# Shaping a nanobody against threonine dehydratase

The target, a Bacillaceae threonine dehydratase or possibly one domain of it: MDFELEALDSESPVVVTIDPENGIYTIRKSDTSGEVFNTAEELHAWYKTHLNPMLFSSQTEYAQGLAWMENIIAREL

The starting nanobody: QLQLVESGGGLVQAGGSMRLSCAASRNIEDYGMGWHRQAPGKQRELVAKIVVDLTDYADSVKGRFTISRDNTKNTVYLQMNSLKVEDTAVYYCAAGKSLPSFDYWGQGTQVTVSS

The predicted pose of the binder on its target:
Amino acid sequence: MDFELEALDSESPVVVTIDPENGIYTIRKSDTSGEVFNTAEELHAWYKTHLNPMLFSSQTEYAQGLAWMENIIAREL
Amino acid sequence: QLQLVESGGGLVQAGGSMRLSCAASRNIEDYGMGWHRQAPGKQRELVAKIVVDLTDYADSVKGRFTISRDNTKNTVYLQMNSLKVEDTAVYYCAAGKSLPSFDYWGQGTQVTVSS
């Protein structure tokens, strides 16, 4: 599952990828190398601590992304 | 493959209300769900989006439209209140796992608001 967040300080979005089936957990930023994680929980913790919601154009989409990750982590599928 | 079928559209007078339904062929809990609309001669636009239980709306419909979902029925709803003539459009249900892109689309349902 992927989602994009439009950052106020960049034309390129921040892209979050969570693919438990393939073990892929990444966050890509326009001005840095992507971050790669071993688990959804590590990605979730990093997202909360390193992505300031005030830097994005939509607080609602930031919150939707966070809730989506939490829903994936909570469910065994 | 996910199939989406809209229902509930039709003719309504300005100021009236209408509820659209979108039946999904399988569980939709893991999808971002949206309603889009396309008026004649205009580009298709996102009207409302729901991810888990968090909603988001286009400015033109805030306070008038409400998106909701019932995962036990695999159904998404759009409650439209205080309808205006400019709300006249074909309304599409959409689903995706790579937002903001939506990968699955219904056939659409016509909503016509008369003055």

The site combines a target strand, M1 to E4, with a helical surface running from T60 to R75. The binder's CDR1 loop meets R75, CDR2 lies against the helical surface, and CDR3 pairs with the strand through the backbones of K97 and L99. Numbering is sequential along each chain and follows no antibody scheme.

All structures and binding effects here come from computation, not measurement. Each candidate carries one substitution in the working design, meaning the best design so far.

## The R75 contact and the binding loops

Binder D30 forms a salt bridge with target R75. Would D to Q at position 30 leave the nanobody binding any differently?

Result: Yes, more weakly, by prediction. The candidate has no reliable pose, but neutral glutamine probably gives up a useful attraction to the arginine. The starting sequence remains the working design.

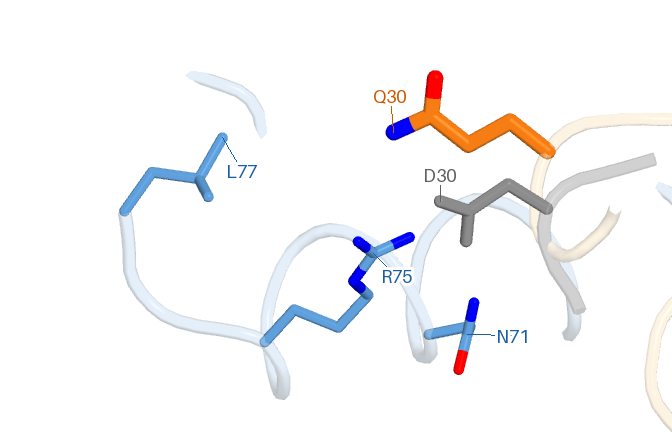
D to Q at position 30, with the old side chain gray, the new one orange, and target N71, R75 and L77 blue. These views use one predicted model apiece and draw its polar contacts as dashes; the text follows the consensus of the predictions, so the two can differ.

Binder G32 has no steady contact with the target. Does G to Q at position 32 give tighter binding than the working design?

Result: No, predicted binding is less tight. The binder's placement is uncertain, though glutamine may be too large for the space available.

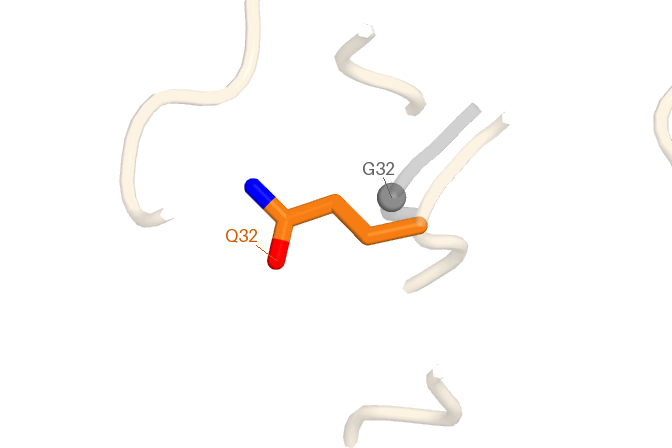
G to Q at position 32, with no target residue near enough to draw.

In CDR3, S98 only grazes target D2. If we make the substitution S to T at position 98, does the binder hold on any differently?

Result: Yes, it is predicted to lose some hold. No dependable pose emerges. Threonine's extra methyl group might disturb the strand pairing on either side.

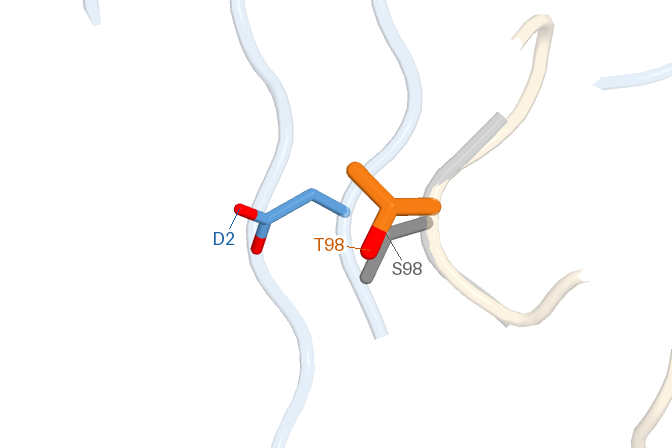
S to T at position 98, beside target D2.

In CDR2, V52 rests against target A67 and N71. Would V to F at position 52 alter binding?

Result: Yes, computed binding is weaker. The complex is not modelled with confidence, but an aromatic ring may be too bulky so close to the helix.

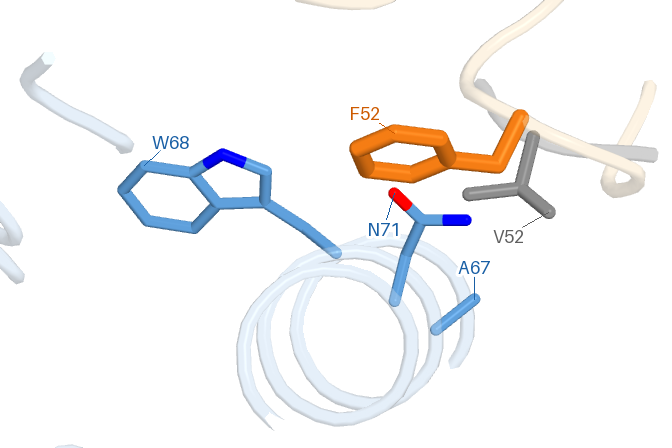
V to F at position 52, with target A67, W68 and N71.

Back in CDR1, G32 lacks a regular target partner. Does the candidate with G to I at position 32 bind more tightly?

Result: No, it is expected to bind less tightly. There is no trustworthy pose to inspect. Like glutamine, branched isoleucine may need more room than this position offers.

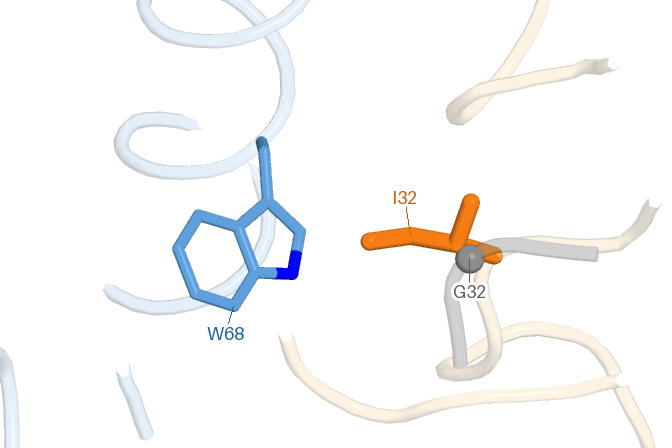
G to I at position 32, near target W68.

## Around the target's E4 and E61

Binder P100 lies against target E4. With P to T at position 100, does the binder hold on any differently?

Result: Yes, its predicted hold loosens. The pose is unresolved, but proline restricts the backbone, and replacing it may let CDR3 stray from its binding shape.

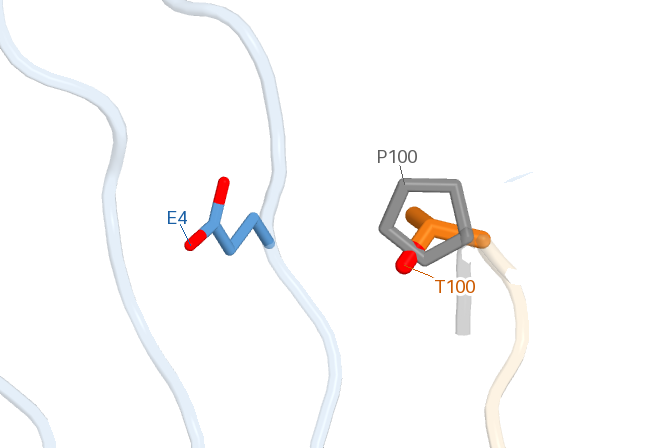
P to T at position 100, beside target E4.

Binder D56 contacts target T60 and sits near the like charge of E61. Would D to H at position 56 change how the nanobody binds?

Result: Yes, it is predicted to bind more weakly. No reliable pose shows why. Removing an apparent repulsion is not enough here, perhaps because histidine fits less well against T60.

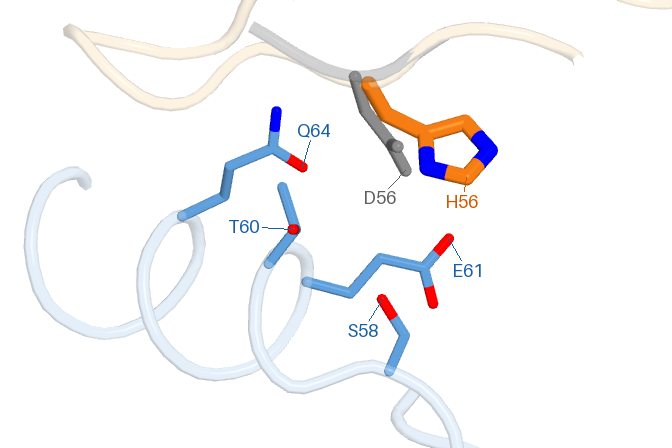
D to H at position 56, overlaid on the working design's pose with target S58, T60, E61 and Q64.

Consider again the ring of binder P100 against target E4. Does P to V at position 100 tighten binding?

Result: No, modelled binding is less tight. The placement is again uncertain. Nonpolar valine and polar threonine both fall short, which suggests that proline's shape matters.

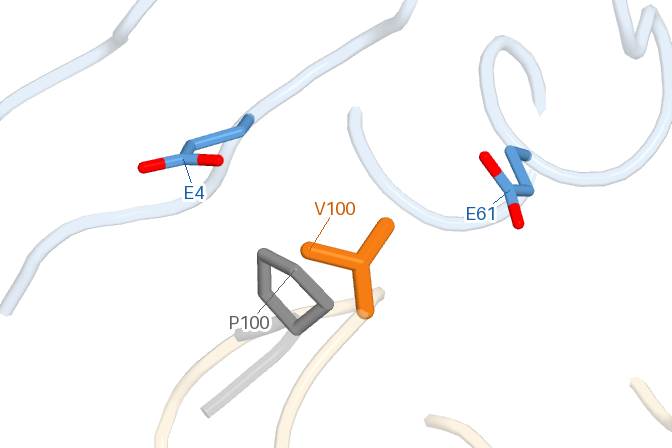
P to V at position 100, with target E4 and E61.

Binder K49 makes a salt bridge with target E61. If we swap in K to Y at position 49, does the hold change?

Result: Yes, the binder loses some hold in the prediction. Its position cannot be assigned confidently, but tyrosine lacks the positive charge that probably suits this acidic spot.

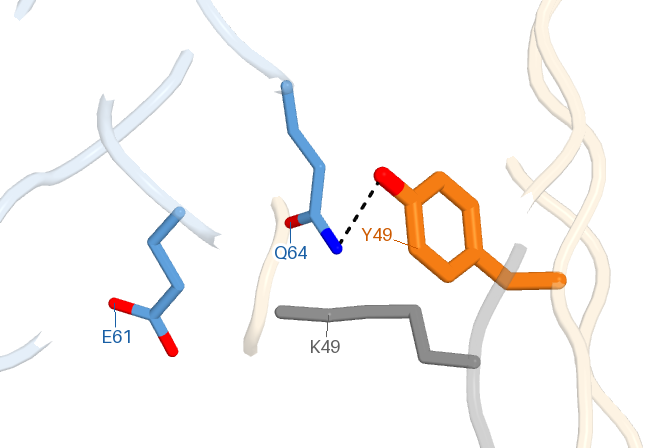
K to Y at position 49, with target E61 and Q64.

## CDR1 and the helical surface

The working design is still the starting sequence, with binder D30 paired to target R75. Would D to P at position 30 make any difference to binding?

Result: Yes, predicted binding weakens. No firm pose is found. Proline, like glutamine, removes the negative charge, and it may also distort the loop.

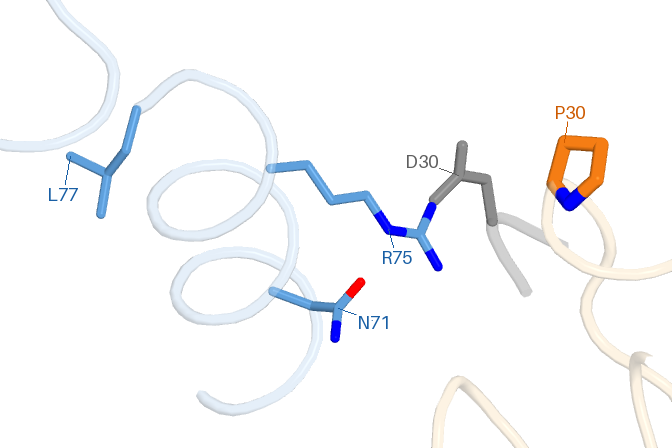
D to P at position 30, with target N71, R75 and L77.

Binder G32 has no side chain and no lasting target contact. Does G to A at position 32 give a tighter binder?

Result: Yes, a far tighter one, by prediction. The new methyl group packs against target W68. Alanine plausibly fills a gap too small for glutamine or isoleucine, and may also steady the backbone. This candidate becomes the working design.

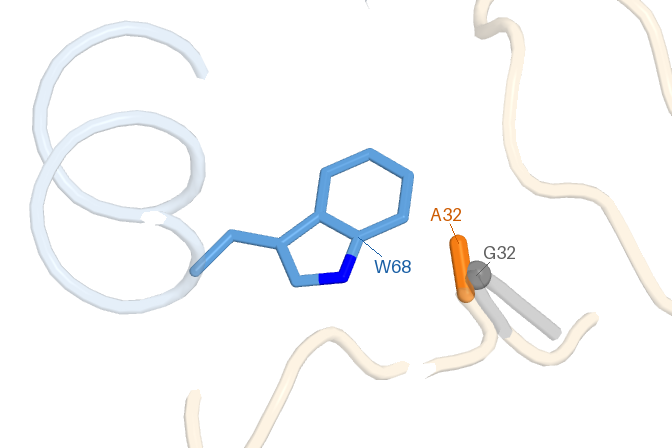
G to A at position 32, near target W68.

## Backbone shape in CDR2 and CDR3

With A32 in place, binder P100 still leans on target E4. If we introduce P to N at position 100, does the binder hold on any differently?

Result: Yes, its computed hold is far weaker. N100 forms hydrogen bonds to target E61 and the E4 backbone. Binder S98 gains one to the target's D2 backbone, and L99 meets target Q64. In CDR1, however, E29 loses its packing and salt bridge with target R75, and D30 loses its backbone hydrogen bond to target W68. The local gains may come with a shift that costs more elsewhere, and P100 stays.

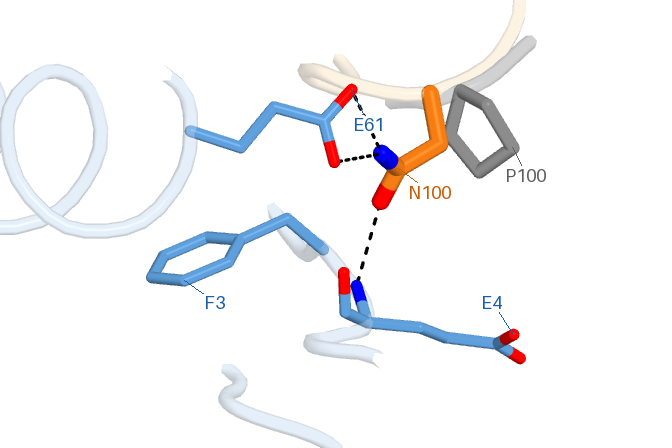
P to N at position 100, with target F3, E4 and E61.

Binder T55 only brushes target T60 and Q64. Would T to P at position 55 leave binding any different?

Result: Yes, predicted binding is far stronger. P55 touches those residues just as lightly, so its own contacts do not explain the gain. Nearby, binder K49, V51 and V52 gain packing against target E61, F3 and W68, respectively. Meanwhile, binder A32 loses its packing with W68, and D30 loses its backbone bond to W68 and its packing with R75. Proline may hold CDR2 in a shape that seats its neighbours better. The working design now carries A32 and P55.

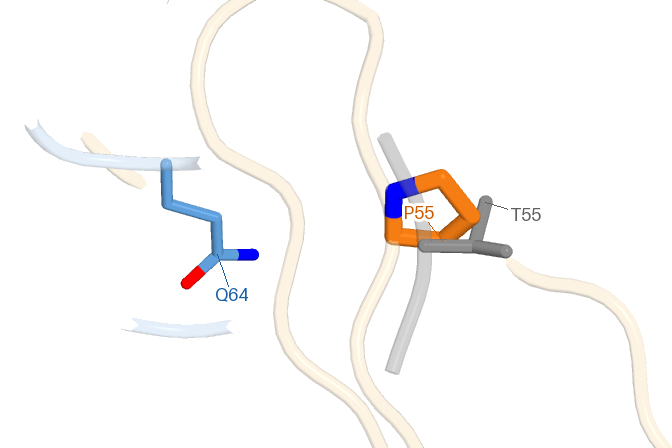
T to P at position 55, near target Q64.

Binder G96 makes only glancing contact with target M1. Does G to I at position 96 give tighter binding than the working design?

Result: No, binding is expected to be far less tight. The candidate has no convincing pose. Isoleucine may crowd the base of CDR3 or resist a backbone shape that glycine allows, and G96 is kept.

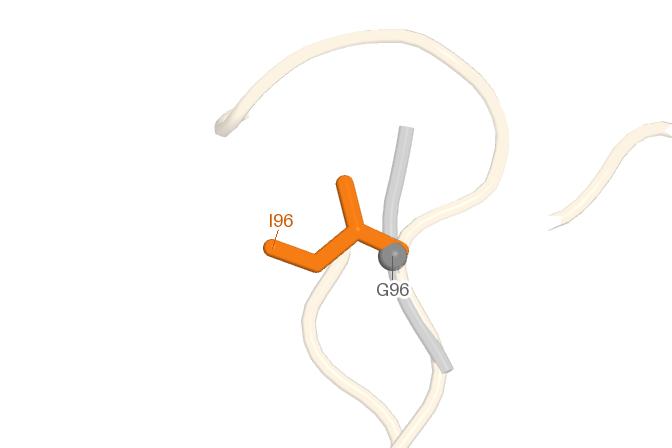
G to I at position 96, overlaid on the working design's pose, with no target residue near enough to draw.

## Side chains facing R75, W68 and F3

Binder E29 forms a salt bridge with target R75. If we make the substitution E to D at position 29, does the hold differ?

Result: Yes, the predicted hold weakens. D29 scarcely reaches target W68 and R75, and the salt bridge is gone. Aspartate keeps the charge but is one carbon shorter, so reach appears to matter. E29 stays.

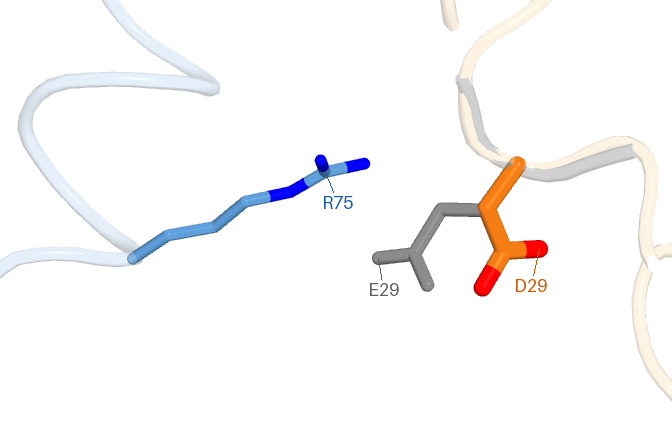
E to D at position 29, beside target R75.

Binder V52 now nestles against target W68 and N71. Would V to N at position 52 affect binding?

Result: Yes, modelled binding is far weaker. N52 only skims target A67 and N71, while binder K49 and V51 lose their packing with target E61 and F3. Together with the phenylalanine candidate, this suggests a need for a compact, nonpolar side chain. V52 is retained.

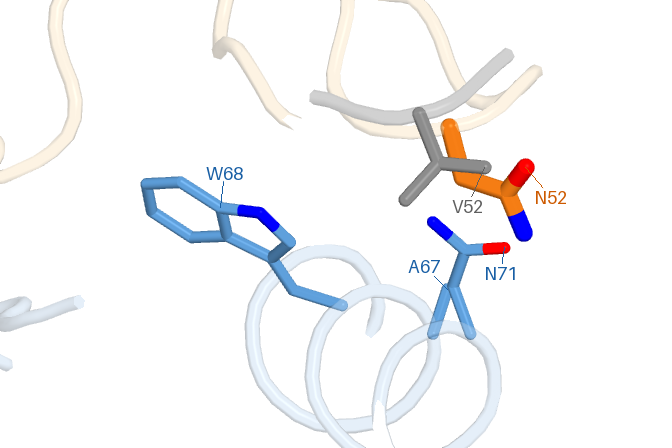
V to N at position 52, with target A67, W68 and N71.

Binder L99 pairs its backbone with those of target D2 and E4, and rests against F3. Does the candidate with L to Y at position 99 bind more tightly?

Result: No, it is predicted to bind far less tightly. Y99 keeps those contacts, adds packing with target E61 and W68, and hydrogen bonds to E61. Binder D30 also regains its backbone bond to W68. Yet binder V51 and V52 lose their packing with target F3 and W68, so the larger ring may be displacing CDR2. L99 stays.

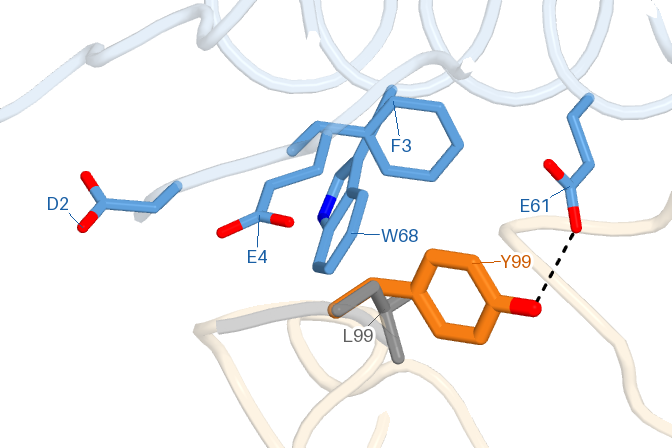
L to Y at position 99, with target D2, F3, E4, E61 and W68.

## The whole interface

The best design overall combines G to A at position 32 with T to P at position 55. It is predicted to bind far more strongly than the start, and its interface is modelled with confidence.

Its sequence: QLQLVESGGGLVQAGGSMRLSCAASRNIEDYAMGWHRQAPGKQRELVAKIVVDLPDYADSVKGRFTISRDNTKNTVYLQMNSLKVEDTAVYYCAAGKSLPSFDYWGQGTQVTVSS

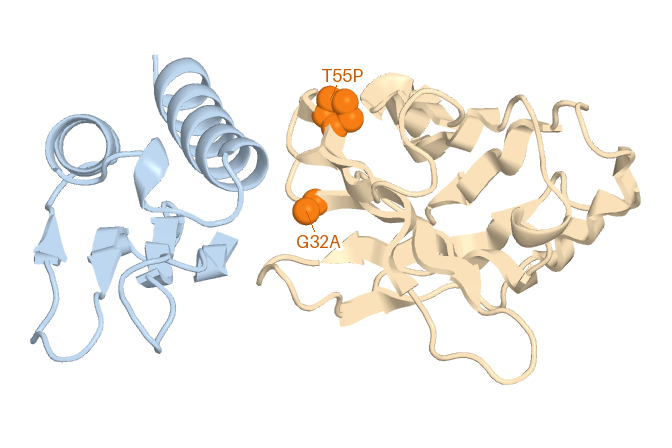
The final complex, with the target pale blue, the binder pale orange, and the substituted side chains A32 and P55 as orange spheres.

## What this target wants from a binder

The predictions favor complementary charges with enough reach: binder E29 and D30 for target R75, and binder K49 for target E61. They also favor aliphatic side chains in CDR2, where V51 meets target F3, Q64 and W68, V52 meets W68 and N71, and L54 meets A63 and Q64. In CDR3, the K97 and L99 backbones pair with the target strand, with leucine against F3 and P100 against E4.

Behind those contacts, the predictions favor a small alanine at binder position 32, glycine at 96, and prolines at 55 and 100, probably for fit and loop shape. They disfavor extra bulk at 32, 52, 96, 98 and 99, a polar asparagine at 52, histidine at 56, and removing or shortening the salt-bridge partners. New contacts at one position can accompany losses at another, so judge each substitution across the whole interface.